Target, a transcription repressor from Hibiscus trionum (possibly a single domain of it): MMVAPRTAEEKGAESVAVVKKSEDPYEDFKRSMLEMIMEKHMFEARDLEQLLQSFLSLNSKQHHRTIVDAFTEIWEALFCD

Starting antibody Fv: VH: QVQLVQSGAELKKPGSSVKVSCKASGYTFTDYDMNWVKQAPGQGLEWIGRIDPEDGETHYNQDFKDKATLTVDKSTNTAYMELSSLRSEDTAVYYCARSSVIKITDWGQGTLVTVSS VL: DIQMTQSPSTLSASVGDRVTITCKASENVKPFLSWYQQKPGKAPKLLIYGVPQKATGVPSRFSGSGSGTDFTLTISSLQPDDFATYYCGQIYFVPPTFGQGTKVEVK

Folding the sequences together gives this model.
Amino acid sequence: MMVAPRTAEEKGAESVAVVKKSEDPYEDFKRSMLEMIMEKHMFEARDLEQLLQSFLSLNSKQHHRTIVDAFTEIWEALFCD
Amino acid sequence: QVQLVQSGAELKKPGSSVKVSCKASGYTFTDYDMNWVKQAPGQGLEWIGRIDPEDGETHYNQDFKDKATLTVDKSTNTAYMELSSLRSEDTAVYYCARSSVIKITDWGQGTLVTVSS
Amino acid sequence: DIQMTQSPSTLSASVGDRVTITCKASENVKPFLSWYQQKPGKAPKLLIYGVPQKATGVPSRFSGSGSGTDFTLTISSLQPDDFATYYCGQIYFVPPTFGQGTKVEVK
């Protein structure tokens, strides 16, 4: 079971979570990240770092590699220099 | 302004231990992980471990798990690294380094530990 | 473990030269890849993080680039203050790892 934040927050900050039952966790994490980026206009590196921290803090360690893989794909798409 | 101020140089004999301190200021101590990094003379950087100051959770490089012990004192905003059973190959400069989830943001000035028989 | 291989190990250059240092990582670490500068007797200093992001106060002549597993630090016009050792590194994946360093010295 995976959890997606509704707000991006720093370590220790209050958060709002959406709990999902997922058959494709990679695509669901990626979609959740993209939705939050677009909704909250999170296009700066600082925003994306906060986004990553939020997803890692809300999900158990077994999902962390999947979260990081999805995040890396998004990062590469946003900062293609 | 973020500052990480480390304790002074140490001259130690083989078999003894040393405790290096790193006093943090200019930020909320519990919001960032504290890392320790070894640099032997003329060599590169080798990560020892890190500690989350909020709850004391640690991660160690496997090569250092029987050598280094990391602690924090939240009341003084100070991180500590203790090295045990010192040997000549432990001679190095040791850095504390504050990190966010993706980068090291700040480094202490380094502490030279010399192990000499 | 994520291995980092820098090249060259040593580079001789003159003031005004364009300097290029490479770092090859064993996996895609772009959001987590940083470059550090270290002068003798001093602590490392962050230059580039999460390629291509620049740390605060870093001169415009420094830039990071790359994708996938291949990353480059470029100094567009070398200044006297830039003679130092440069390290790539990543700290998210345990264990954090660094490249072996590239010493940039006077030609």

The site is mostly helical, with hydrophobic target residues such as Leu52, Val68, Phe71 and Trp75 alongside charged Glu49, Lys61 and Glu76. Antibody residues are marked HC (heavy chain) or LC (light chain) and numbered sequentially along each chain; unmarked residues are the target's. Every structure and outcome here is computed, and none is measured. Each variant is compared with the parent sequence, meaning the best design so far.

The first variant combines HC serine 100 to alanine, HC isoleucine 102 to valine and LC phenylalanine 93 to valine. Verdict: predicted binding is greatly impaired. In the parent, the two CDR-H3 residues hydrogen-bond to and pack against Glu49, respectively, while LC Phe93 rests on Arg65 and Val68. Trimming all three may remove too much contact, but the variant has no reliable pose to check.

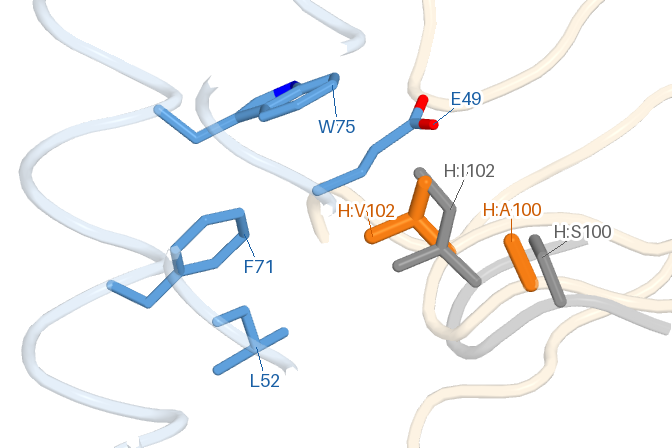
HC Ile102 to Val and Ser100 to Ala near Glu49, Leu52, Phe71 and Trp75, with old side chains gray, new ones orange and target residues blue. In every panel, a dashed line is a polar contact in that particular model; the description keeps to bonds found in a majority of the models.

My guess from the prediction is that LC glutamate 27 to aspartate with LC proline 52 to glycine weakens binding. The shorter acid loses the salt bridge to Arg65, and glycine gives up a faint touch on Phe79 and Asp81. The pose shifts, gaining salt bridges to Lys61 but losing contacts with Glu49 and Glu76.

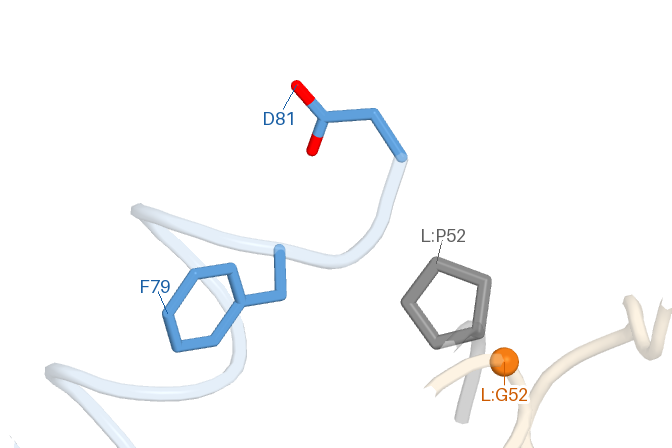
LC Pro52 to Gly, with Phe79 and Asp81.

Under HC serine 100 to threonine and LC proline 31 to valine, predicted binding is far worse. The original residues hold Glu49 and the Phe71, Thr72 and Trp75 patch, respectively. No trustworthy complex emerges, so I can't say which substitution is responsible.

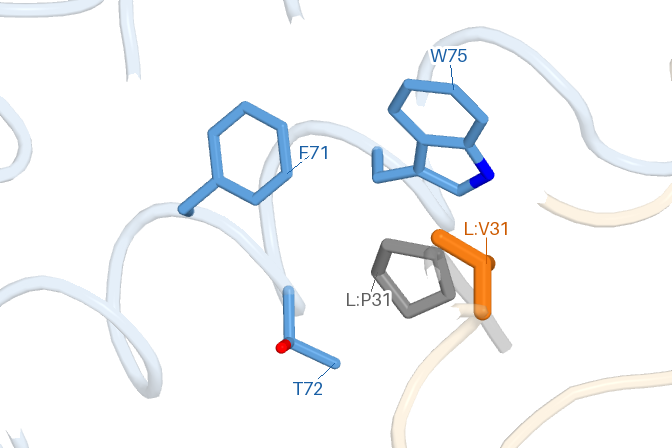
LC Pro31 to Val on the parent's pose, with Phe71, Thr72 and Trp75.

Next come HC threonine 30 to tyrosine, LC tyrosine 92 to aspartate and LC phenylalanine 93 to tryptophan. Verdict: a much poorer binder, as modelled. The CDR-L3 aromatics originally cover Leu56, Arg65 and Val68. In the shifted pose, LC Asp92 forms a salt bridge and a backbone hydrogen bond with Arg65, but LC Trp93 and HC Tyr30 find no lasting contact, and LC Glu27 loses Arg65. The new polar contacts apparently don't repay the losses.

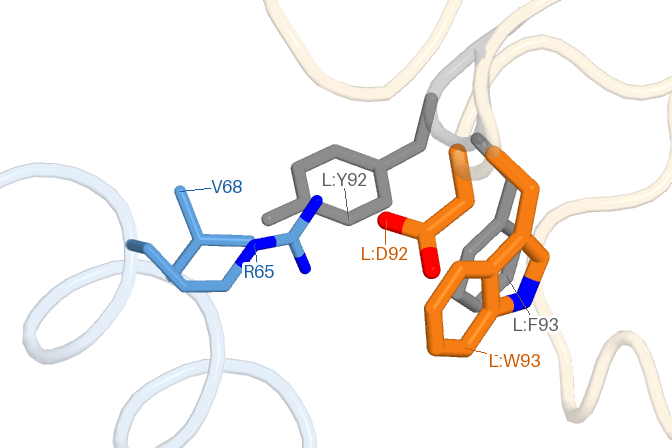
LC Tyr92 to Asp and Phe93 to Trp, overlaid on the new pose with Arg65 and Val68.

I expect HC threonine 30 to isoleucine, HC isoleucine 102 to asparagine and LC glycine 50 to proline to weaken binding severely. In the parent, HC Thr30 has no stable contact, HC Ile102 packs against Glu49, and the LC Gly50 backbone hydrogen-bonds to Trp75. Asparagine adds polarity at a packing position and proline restricts the backbone. Either could hurt, though the pose is too uncertain to tell.

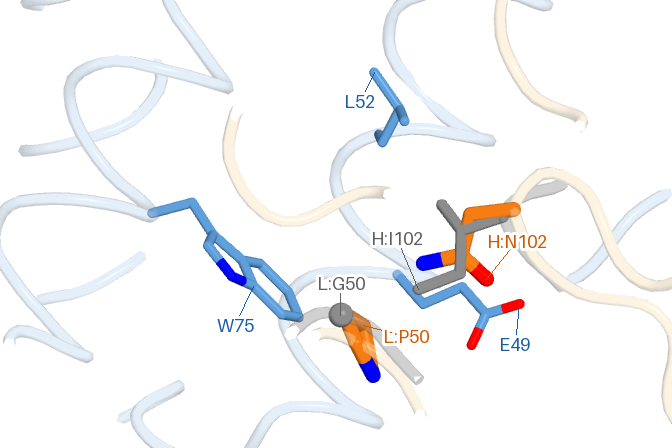
HC Ile102 to Asn and LC Gly50 to Pro on the parent's pose, with Glu49, Leu52 and Trp75.

With HC threonine 30 to serine and HC aspartate 33 to tyrosine, computed binding is much worse. Neither CDR-H1 residue holds the target in the parent, and the variant gives no dependable pose, so contacts don't explain this.

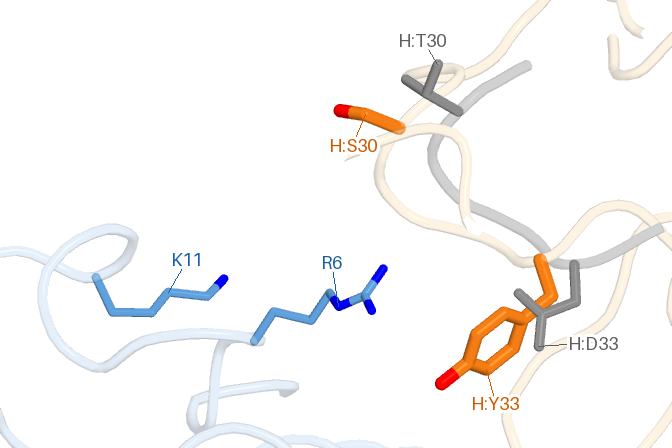
HC Asp33 to Tyr and Thr30 to Ser, with Arg6 and Lys11.

Now take LC lysine 30 to arginine, LC proline 31 to isoleucine and LC lysine 54 to arginine. Verdict: predicted binding improves, and this becomes the parent sequence. Where the CDR-L1 lysine merely lay against Glu76, LC Arg30 forms a salt bridge and also packs on Thr72. LC Ile31 keeps proline's contacts with Phe71, Thr72 and Trp75 and adds Glu76. LC position 54 stays out of steady contact. A fuller grip on this helix is a plausible cause, but the pose also changes and no substitution is isolated.

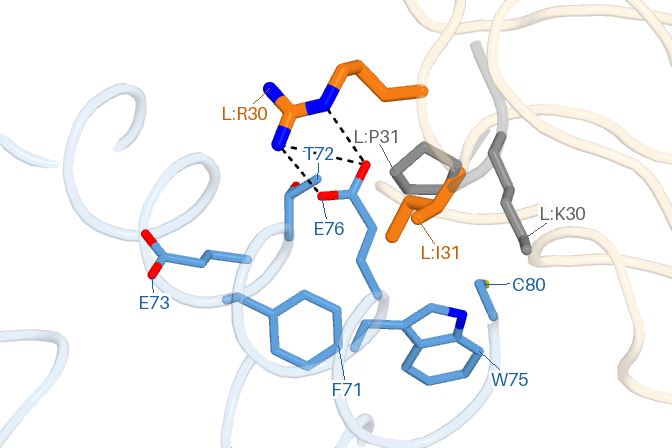
LC Pro31 to Ile and Lys30 to Arg, overlaid on the new pose with Phe71, Thr72, Trp75 and Glu76.

Going by the model, HC isoleucine 102 to tryptophan weakens binding. The isoleucine now sits against Glu49 and Trp75, and tryptophan extends that to Phe71. However, neighboring HC Val101 trades Leu52 for Leu56, which suggests the bulky ring disturbs the loop's fit.

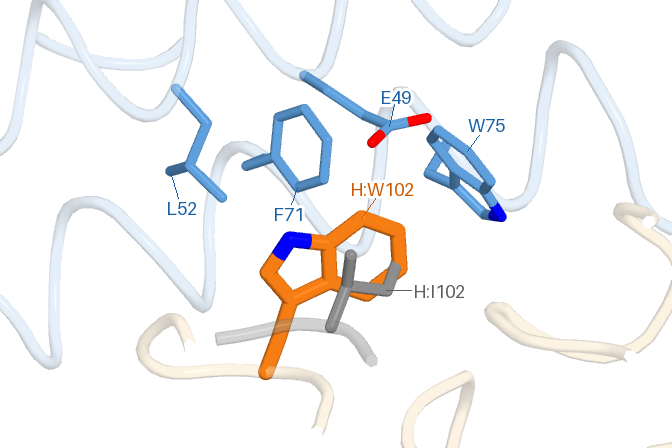
HC Ile102 to Trp, with Glu49, Leu52, Phe71 and Trp75.

Under HC isoleucine 102 to leucine, LC tyrosine 92 to tryptophan and LC valine 94 to phenylalanine, modelled binding is worse. HC Leu102 reaches Phe71, while LC Ile31 loses it as the pose shifts. Neither original CDR-L3 residue has a stable contact in this parent, and the larger rings add little: LC Trp92 only grazes Pro5, Val68, Asp69 and Thr72, and LC Phe94 holds nothing.

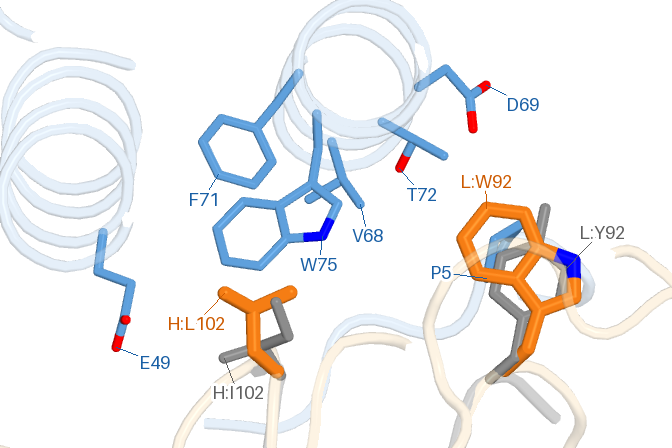
HC Ile102 to Leu and LC Tyr92 to Trp, overlaid on the new pose with Glu49, Val68, Phe71 and Trp75.

Another variant pairs HC isoleucine 102 to leucine with LC valine 51 to isoleucine. Verdict: roughly equivalent predicted binding, so the parent stays. The longer CDR-L2 side chain turns a light touch on Cys80 into real packing. The pose shifts and Phe71 again passes from LC Ile31 to HC Leu102, so gains and losses may cancel.

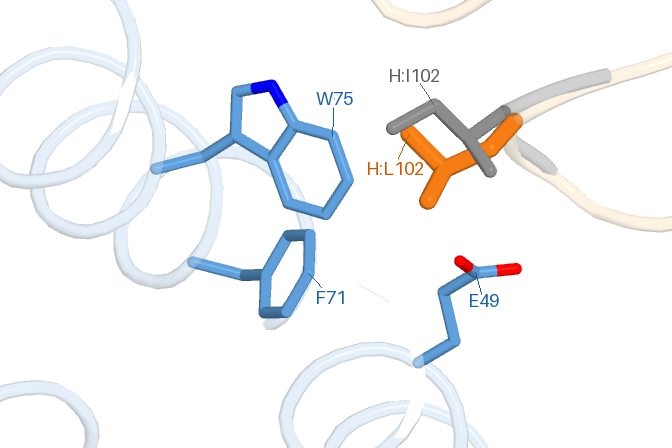
HC Ile102 to Leu, with Glu49, Phe71 and Trp75.

My reading of the prediction is that HC glutamate 54 to lysine with HC isoleucine 102 to leucine strengthens binding, and both carry forward. Leucine again adds Phe71 to its Glu49 and Trp75 contacts while LC Ile31 lets go. HC position 54, in CDR-H2, has no persistent contact before or after, though reversing its charge may suit this acidic target at a distance. Leucine's results vary with its companions, so it can't take the credit alone.

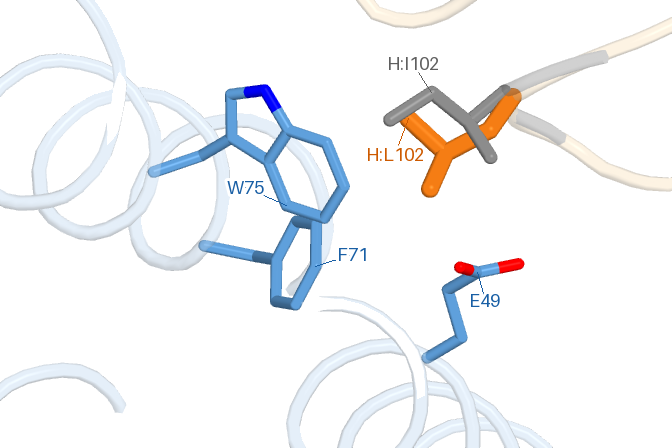
HC Ile102 to Leu beside Glu49, Phe71 and Trp75.

With HC aspartate 52 to glutamine and LC proline 52 to leucine, predicted binding is worse. A CDR-H2 salt bridge to Lys61 becomes a neutral hydrogen bond, while the leucine keeps Phe79 and adds Cys80. The lost charge pair may outweigh the extra packing, or CDR-L2 may need proline's rigidity.

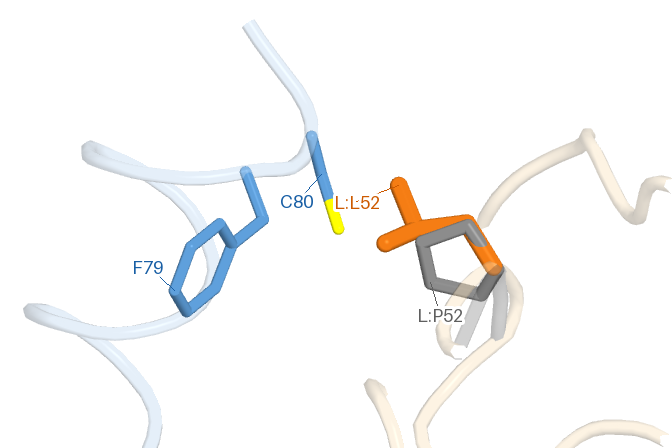
LC Pro52 to Leu, with Phe79 and Cys80.

Then there is LC tyrosine 92 to arginine on its own. Verdict: an improved binder by prediction, and the new parent sequence. Tyrosine only brushes Asp69 and arginine makes no steady contact, but LC Ile31 regains Phe71. Direct contacts don't explain the gain. Positive charge near an acidic surface might, which would fit the poorer variants carrying aspartate or tryptophan here.

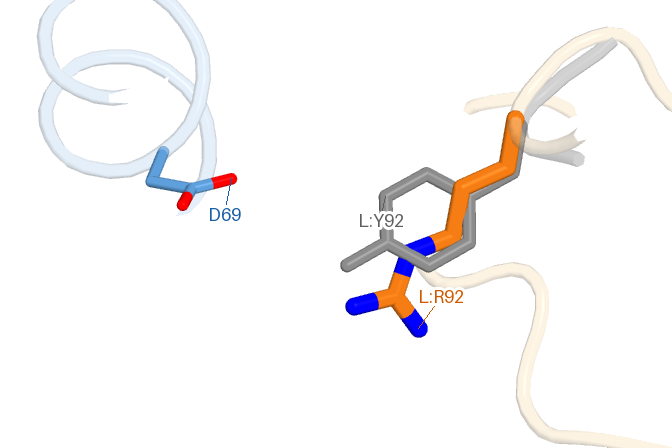
LC Tyr92 to Arg, with Asp69.

I expect HC aspartate 52 to glycine, LC arginine 30 to lysine and LC proline 52 to serine to weaken binding. Glycine drops the salt bridge to Lys61, and lysine keeps Thr72 but loses the bridge to Glu76. Serine swaps packing on Phe79 for a hydrogen bond to its backbone, and LC Gln53 picks up that packing. The lost charge pairs are the likeliest cost.

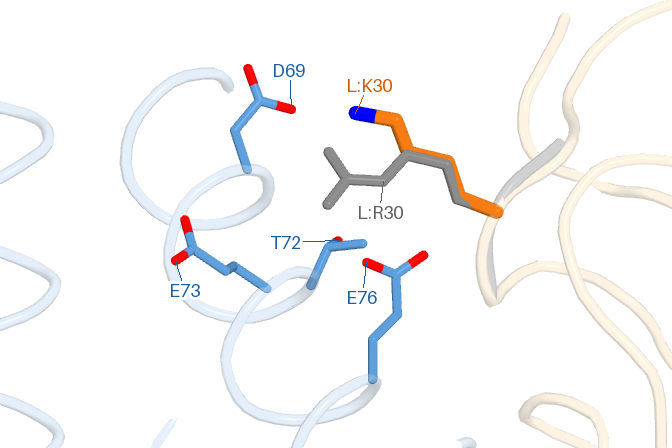
LC Arg30 to Lys, with Asp69, Thr72, Glu73 and Glu76.

Under HC tyrosine 32 to asparagine, LC valine 29 to isoleucine and LC proline 96 to phenylalanine, predicted binding is about the same, and the parent is kept. None of these positions engages the target before or after. LC Ile31 slips off Phe71, apparently at little cost.

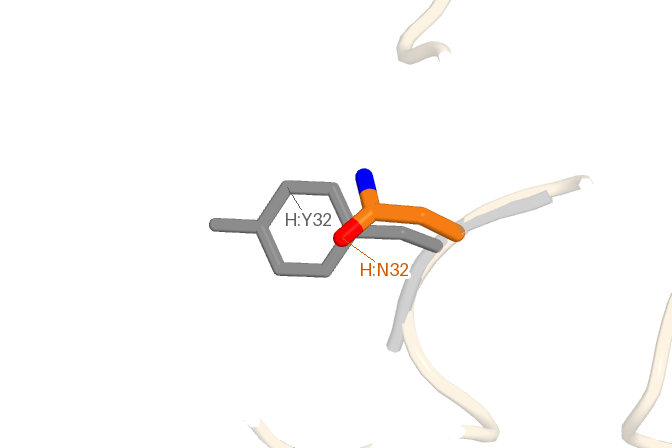
HC Tyr32 to Asn, with no target residue close enough to draw.

The best design carries HC Lys54 and Leu102 with LC Arg30, Ile31, Arg54 and Arg92. It has a confidently modelled interface and is predicted to bind far better than the start.

Final sequence: VH: QVQLVQSGAELKKPGSSVKVSCKASGYTFTDYDMNWVKQAPGQGLEWIGRIDPKDGETHYNQDFKDKATLTVDKSTNTAYMELSSLRSEDTAVYYCARSSVLKITDWGQGTLVTVSS VL: DIQMTQSPSTLSASVGDRVTITCKASENVRIFLSWYQQKPGKAPKLLIYGVPQRATGVPSRFSGSGSGTDFTLTISSLQPDDFATYYCGQIRFVPPTFGQGTKVEVK

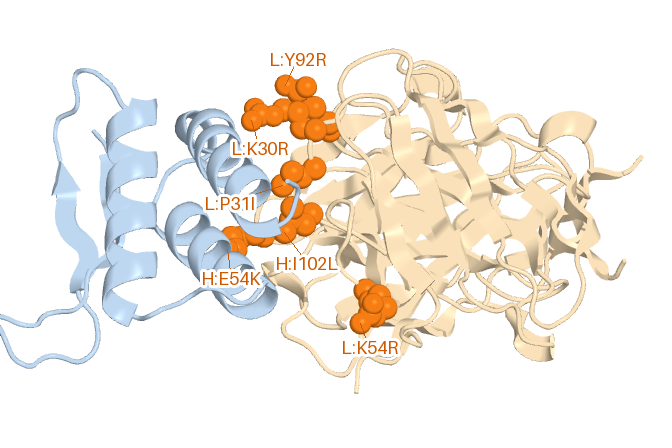
The final complex, with the target pale blue, the binder pale orange and changed side chains as orange spheres.

For this target, the predictions favor a hydrophobic center held by charge pairs. Aliphatic HC Leu102 and LC Ile31 cover Phe71 and Trp75, while HC Val101 and LC Phe32 share Val68. In CDR-L2, LC Gly50 hydrogen-bonds to Trp75 through its backbone, LC Gln53 packs against the same residue, and LC Val51 and Pro52 cover Cys80 and Phe79. Lys61 pairs with acids at HC 52, 55 and 57, Glu49 with HC Lys103 and a hydrogen bond from LC Tyr49, and Glu76 with arginine at LC 30. Positive charge is also favored at LC 92, and possibly HC 54, without direct contact.

The predictions argue against tryptophan at HC 102. With less certainty, since these changes come in combinations, they also argue against removing the acid at HC 52, returning LC 30 to lysine, replacing LC Pro52 or enlarging the CDR-L3 aromatics.